Client: The target is a glutathione S-transferase from Pseudomonadota: MKFYYSPGSRSSTVLWMLEEVGAPYDIELINLKAGAQRSPEYLAINPMGKVPAIAHNGAVVTETAAICCYLADAFPHAGLAPAIGDPLRGPYLKWLFYAPSCIEPAMIENAANIELTPRGMTGWGSYDRVMATLRGAVGKASPYLLGERFTTADVVIGATLRFGMSFKTIPELPEFVAYAERLEERPALQRQIAIEADYARQITG

The starting nanobody is: QVQLVESGGGLVQAGGSLRLSCAASGSYLSLFYRGWYRQAPGKQRELVAAIISRDGTNYADSVKGRFTLSRDNAKNTVYLQMNSLKPEDTAVYYCNVIVGGVYWGQGTQVTVSS

Predicted complex (target, then binder):
Amino acid sequence: MKFYYSPGSRSSTVLWMLEEVGAPYDIELINLKAGAQRSPEYLAINPMGKVPAIAHNGAVVTETAAICCYLADAFPHAGLAPAIGDPLRGPYLKWLFYAPSCIEPAMIENAANIELTPRGMTGWGSYDRVMATLRGAVGKASPYLLGERFTTADVVIGATLRFGMSFKTIPELPEFVAYAERLEERPALQRQIAIEADYARQITG
Amino acid sequence: QVQLVESGGGLVQAGGSLRLSCAASGSYLSLFYRGWYRQAPGKQRELVAAIISRDGTNYADSVKGRFTLSRDNAKNTVYLQMNSLKPEDTAVYYCNVIVGGVYWGQGTQVTVSS
Repeated sequence: MKFYYSPGSRSSTVLWMLEEVGAPYDIELINLKAGAQRSPEYLAINPMGKVPAIAHNGAVVTETAAICCYLADAFPHAGLAPAIGDPLRGPYLKWLFYAPSCIEPAMIENAANIELTPRGMTGWGSYDRVMATLRGAVGKASPYLLGERFTTADVVIGATLRFGMSFKTIPELPEFVAYAERLEERPALQRQIAIEADYARQITG
Repeated sequence: QVQLVESGGGLVQAGGSLRLSCAASGSYLSLFYRGWYRQAPGKQRELVAAIISRDGTNYADSVKGRFTLSRDNAKNTVYLQMNSLKPEDTAVYYCNVIVGGVYWGQGTQVTVSS
């Protein structure tokens, strides 16, 4: 499996997911500061000019949450997704889509200091509604979003919360901090951080 | 934008101590990767110490037991306490943050005389 990666990007979420899955992968470093994502060679892989992307079994998969969903289903022995017939499959998928379709747009609207109107056209409703929804769900995590079992939902939402709190686009609420701290105890996340630290030395500009 | 400012470098005799500081603006450091690297003349930048979890720190083998990374989240500052310094610790020391990209400070010179 080839993995197109840049430190400190949304591809860091996929690096964490790969460490949770335990599948072998080869990193191809894409230097975003150098504009490598806009090269003809990379645009042939992902026409959006963005990381992450993976190449696996003759298919290219892009979009962070889609890649994570794919990896959980492609490596079911890792136990990171409810089965298709499981009552938790629906809530699981909801969280995977909630990050890119609701949390990210709300974070951007808030960070840009813009109020988009009419509000009925925004699928996420409002920043305050998204934060309240996250706070309620994360506050009930026991220890994870879907219960006792860690899933891809925790990878996607956990990574989003950690990035959002780092950039002040998501407030450091006690429930968010406590949840992120539980995730940071996972050996796979600790390995992701160490691997990323090593690759970061190649991004000096 | 994230800006990082290192301080606390200088000239010290072998066996001495220094405390480096890295203050960040424009980002919080409380939950995420923060690290110290060093670069000696003609060599590649190498990892010295990094935060890998709330309580976990990864150290290069060459500095284990001599260097301690700590943080003050209220000030968005990380510290590198360097004890029992050796001439081979001579380098420019950089802090970084890896969130939304890779951000480096300007570096602070550490020179250890024999």

Consultant: Every structure and binding outcome here is a computer prediction, not a measurement.

Client: The first candidate is D55R, numbering sequentially along the chain. What comes of replacing this CDR2 aspartate, which has no steady target contact?

Consultant: The predicted effect is positive. Arg55 forms a salt bridge with target Glu181, probably suiting this acidic helix better than a negative charge does. It becomes the running best.

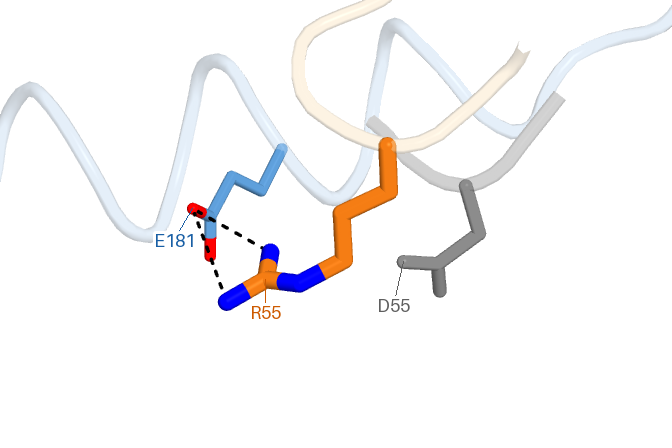
D55R near target Glu181, with the old side chain gray, the new one orange and the target blue. Throughout, dashed lines are the polar contacts of just the one model drawn; a bond that most other predictions lack is treated as absent in the text.

Client: And L29Q+V102W? In CDR1, Leu29 has no lasting partner. In CDR3, Val102 sits against target Pro7, Ala200 and Ile203, its backbone hydrogen-bonding to target Lys33.

Consultant: Computed binding goes down sharply, and no reliable pose emerges. Tryptophan may crowd the valine's site, but neither mutation is isolated.

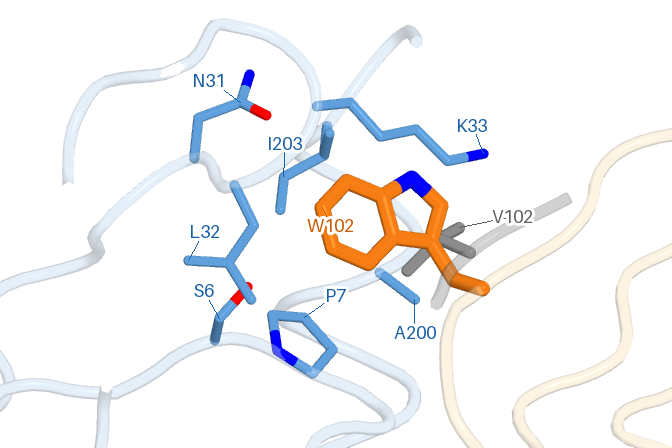
V102W beside target Pro7, Lys33, Ala200 and Ile203.

Client: What about S53G+R54Y+I98Y? Ser53 touches target Glu184, Arg54 engages target Glu172, Glu181 and Glu184, and Ile98 rests on target Pro7, Glu196, Ala197 and Ala200.

Consultant: It ranks far lower, with no dependable placement. Losing the arginine's charge or enlarging position 98 could each contribute.

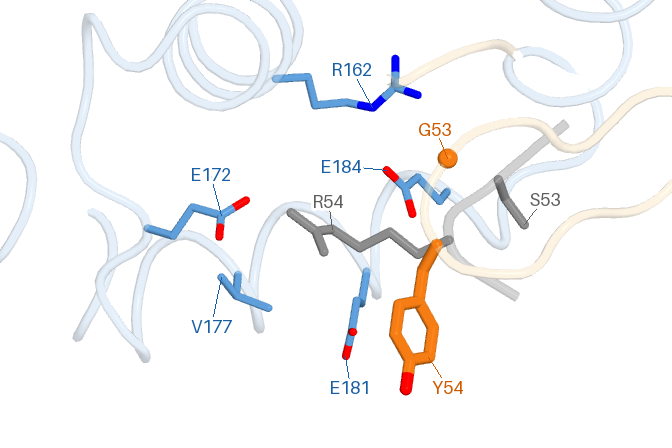
R54Y+S53G overlaid on the earlier pose, near target Glu172, Glu181 and Glu184.

Client: How does L29M fare, replacing that unengaged leucine?

Consultant: Computed binding is essentially unchanged. Met29 only grazes target Ser166 and Lys168, apparently adding little, so the running best stays.

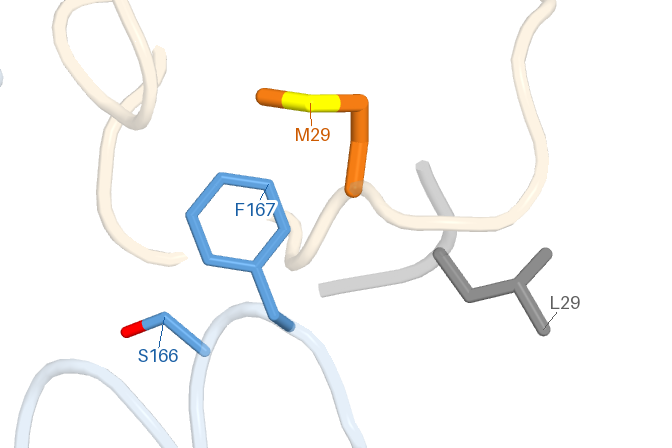
L29M near target Ser166 and Phe167, with the old binder overlaid on the new pose.

Client: Next is S27T+Y28L+V102T. Ser27 brushes target Lys168, Tyr28 leans on target Ser166, and Val102 has its mostly hydrophobic site.

Consultant: The modelled interaction gets much weaker, and its geometry is uncertain. Threonine's hydroxyl may suit that site poorly, though the CDR1 mutations could also matter.

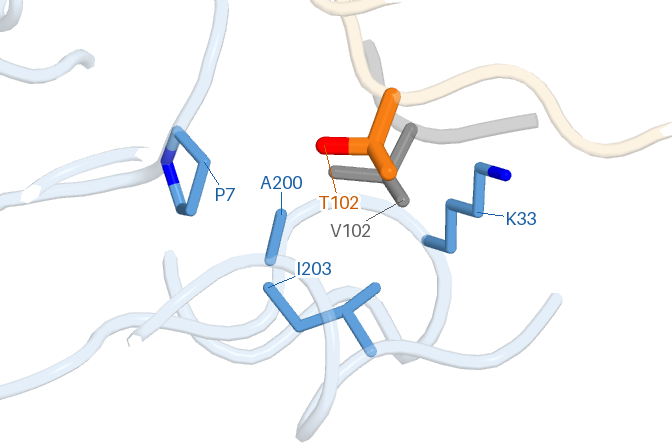
V102T among target Pro7, Lys33, Ala200 and Ile203.

Client: What does G56F do? This CDR2 glycine makes no steady contact.

Consultant: It ranks higher and becomes the running best. Phe56 lies against target Glu185 and Gln190, plausibly covering surface that glycine cannot reach. The nanobody's Arg55 switches its salt bridge from target Glu181 to Glu185.

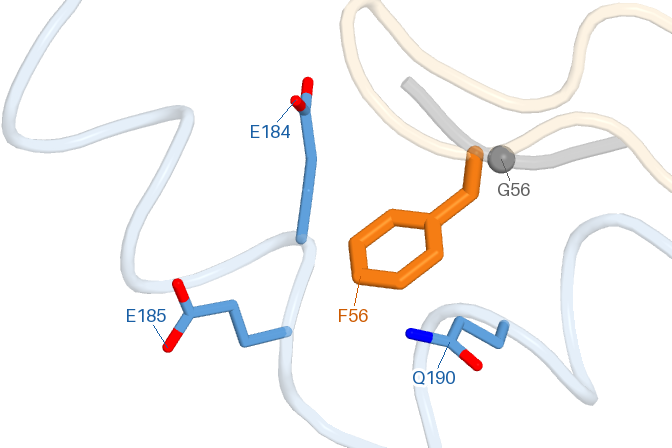
G56F beside target Glu184, Glu185 and Gln190.

Client: Now L31F+F32P+I52A. Leu31 contacts target Met165, Phe32 target Ser166, and Ile52 target Ile193.

Consultant: The trio is predicted to boost binding and carries forward. Pro32 keeps the Ser166 contact, but Phe31 has no steady partner and Ala52 only skims Ile193. The gain may be indirect, since the nanobody's Ser30 now meets target Ser166, and Arg54 bonds with target Glu172 and Glu184.

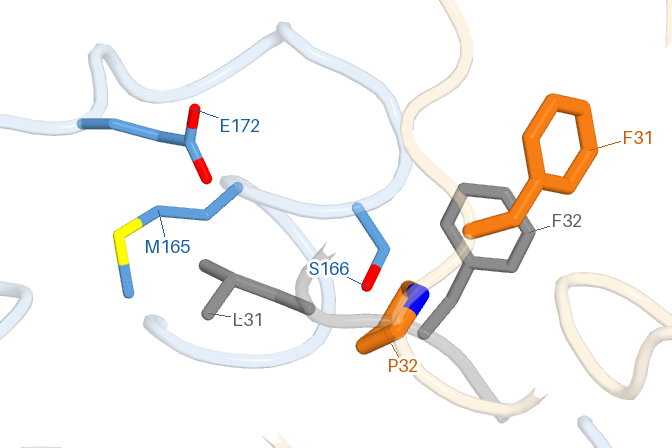
F32P+L31F near target Met165, Ser166 and Glu172.

Client: And S30N+V102F? Ser30 touches target Ser166 and Lys168, sharing a backbone hydrogen bond with the former, while Val102 still meets target Pro7, Ala200 and Ile203.

Consultant: The predicted effect is strongly negative, leaving no trustworthy pose. The ring may fit the valine's site badly, or asparagine may disturb CDR1.

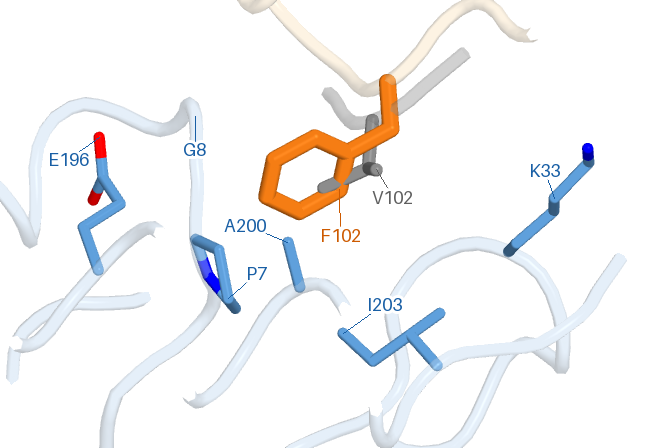
V102F near target Pro7, Lys33, Ala200 and Ile203.

Client: What about S53G alone, where serine rests against target Glu184?

Consultant: Computed binding goes down. Gly53 scarcely reaches Glu184, and the nanobody's Arg54 stops packing against it. In this background, serine may help position CDR2.

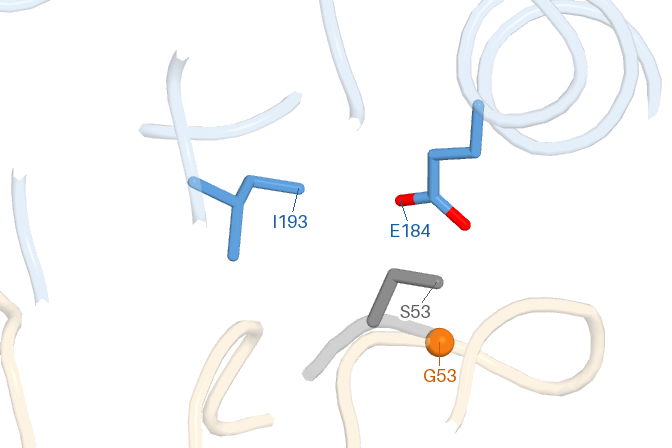
S53G with target Glu184 and Ile193.

Client: Then S30Y+V102Y, replacing the serine beside target Ser166 and Lys168 and the valine beside target Pro7, Ala200 and Ile203?

Consultant: This candidate ranks much lower. Yet Tyr30 hydrogen-bonds to target Arg162 and Glu184, and Tyr102 retains the valine's partners. The nanobody's Arg54, Arg55 and Ile98 each lose some packing, but the contacts don't explain so large a drop.

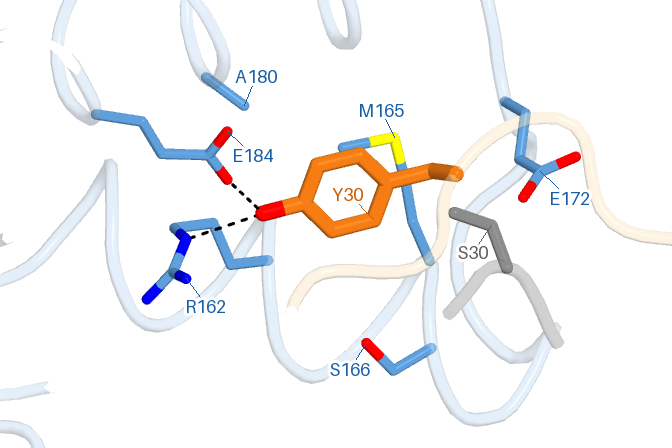
S30Y near target Arg162, Met165, Glu172 and Glu184, with the old binder overlaid on the new pose.

Client: How about Y28F+L29S+S53G? Tyr28 brushes target Phe167 and Lys168, Leu29 now contacts target Phe167, and Ser53 touches target Glu184.

Consultant: The modelled interaction gets stronger, making this the running best. Ser29 hydrogen-bonds to the backbone of target Met165 and Ser166, and the nanobody's Phe31 settles against target Met165, Ser166 and Glu172. Phe28 and Gly53 touch only lightly. Since S53G alone ranks lower, a reseated CDR1 is the likelier explanation.

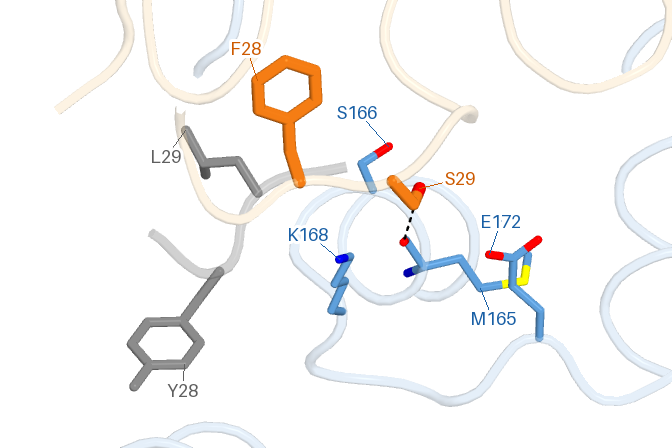
L29S+Y28F near target Met165, Ser166 and Lys168, with the old binder overlaid on the new pose.

Client: Next, I98L+V102T. Ile98 lies on target Glu196, Ala197 and Ala200, and Val102 on target Ala200 and Ile203.

Consultant: The pair is predicted to diminish binding greatly. Leu98 loses Ala197, while Thr102 keeps only the backbone hydrogen bond to target Lys33. Poorer hydrophobic packing is a plausible cause, though the nanobody's Arg55 also loses its salt bridge to target Glu181.

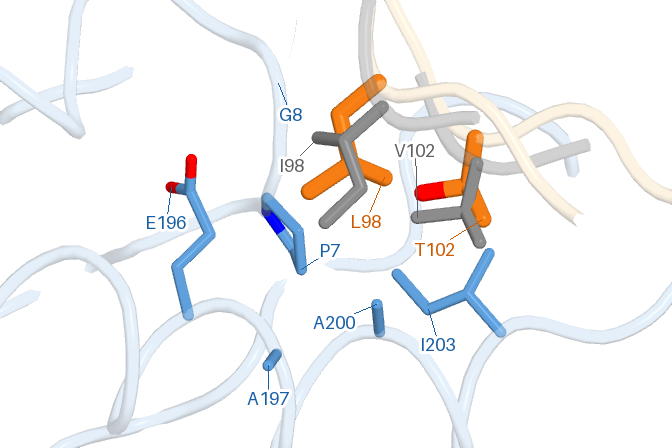
I98L+V102T near target Glu196, Ala197, Ala200 and Ile203.

Client: And I98N alone, at the isoleucine covering target Glu196, Ala197 and Ala200?

Consultant: Computed binding goes down steeply, with no credible pose. A polar amide probably cannot replace isoleucine's hydrophobic fit against this helix.

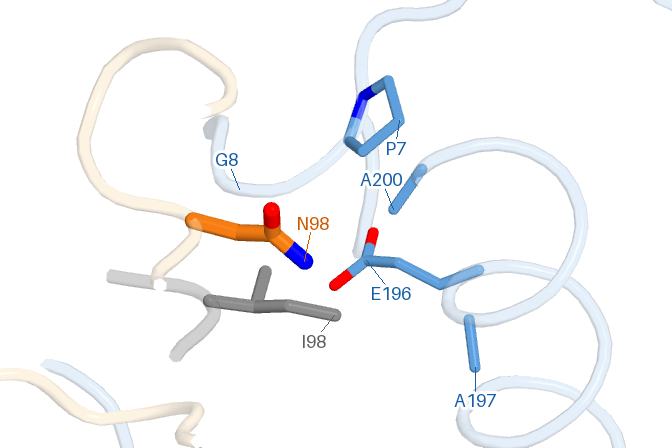
I98N beside target Glu196, Ala197 and Ala200.

Client: What about Y33R+R54G+R55Y? Tyr33 rests on target Ile193 and Ala197, while Arg54 and Arg55 form salt bridges with target Glu172 and Glu181, respectively.

Consultant: It ranks far lower, and its placement is unresolved. Removing positive charge from the acidic patch while putting it against a hydrophobic one is a likely cause, though the shares cannot be separated.

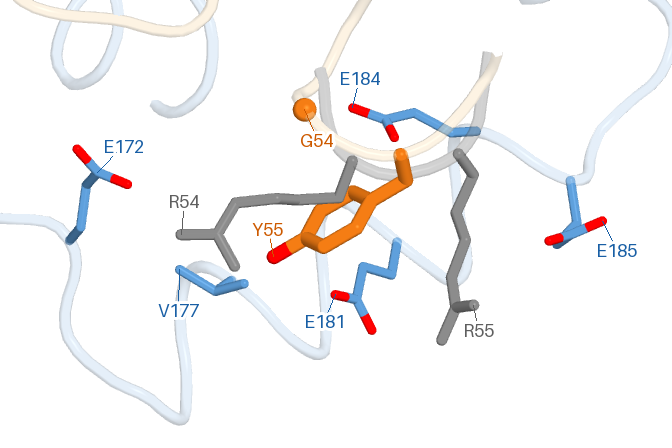
R54G+R55Y overlaid on the earlier pose, near target Glu172, Glu181 and Glu184.

Client: Now F31W+Y33F. Phe31 contacts target Met165, Ser166, Glu172 and Ala180, and Tyr33 target Ile193 and Ala197.

Consultant: Computed binding goes up, and both mutations join the running best. Trp31 spans target Arg162, Met165, Ser166, Val177 and Ala180 and hydrogen-bonds to target Glu184, while Phe33 keeps the tyrosine's partners. The indole's larger face and NH donor may explain the gain, but neither mutation is isolated.

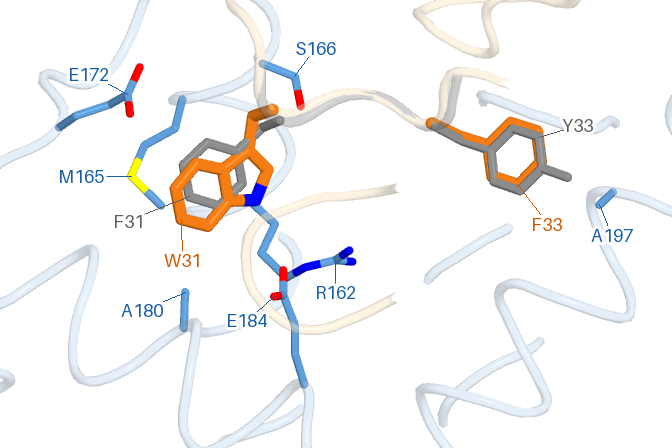
F31W+Y33F near target Arg162, Met165, Glu184 and Ala197.

Client: What does I98N do in this background, where Ile98 touches target Glu196 and Ala200?

Consultant: The predicted effect is strongly negative again, without a reliable pose. The site still appears to need a hydrophobic side chain.

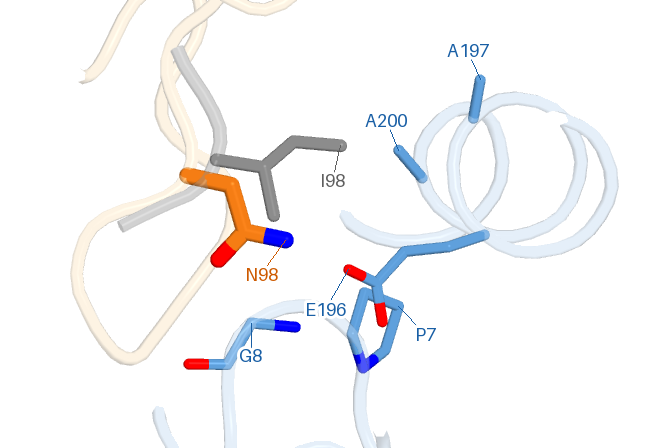
I98N overlaid on the earlier pose, near target Glu196, Ala197 and Ala200.

Client: Which design is best overall?

Consultant: The one carrying Y28F+L29S+L31W+F32P+Y33F+I52A+S53G+D55R+G56F. It ranks far higher than the start, with a confidently predicted interface: QVQLVESGGGLVQAGGSLRLSCAASGSFSSWPFRGWYRQAPGKQRELVAAIAGRRFTNYADSVKGRFTLSRDNAKNTVYLQMNSLKPEDTAVYYCNVIVGGVYWGQGTQVTVSS

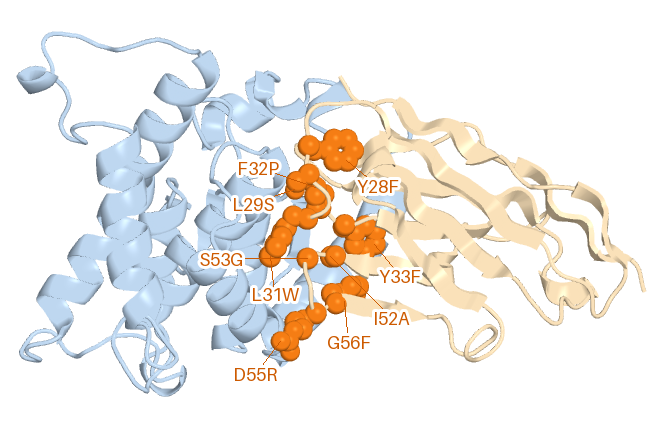
The final complex, with the target pale blue, the nanobody pale orange and side chains differing from the start as orange spheres.

Client: So what does this target want from a binder?

Consultant: In CDR2, the predictions favor arginines at 54 and 55, facing target Glu172, Glu181, Glu184 and Glu185, and phenylalanine at 56, against target Gln190 and Ile193.

In CDR1, they favor a small hydrogen-bonding residue at 29, beside the backbone of target Met165 and Ser166, tryptophan at 31, reaching target Glu184, and an aromatic ring at 33, over target Ile193 and Ala197. That evidence comes from combined mutations.

In CDR3, they favor keeping the branched hydrophobic Ile98 and Val102 around target Ala200. Framework Tyr37, Gln44, Arg45 and Trp104 add hydrogen bonds along target Ala197 to Ile203.

The clearest thing to avoid is polar asparagine at 98. Candidates that remove Arg54, or put an aromatic residue or threonine at 102, also rank far lower, though always with other mutations present.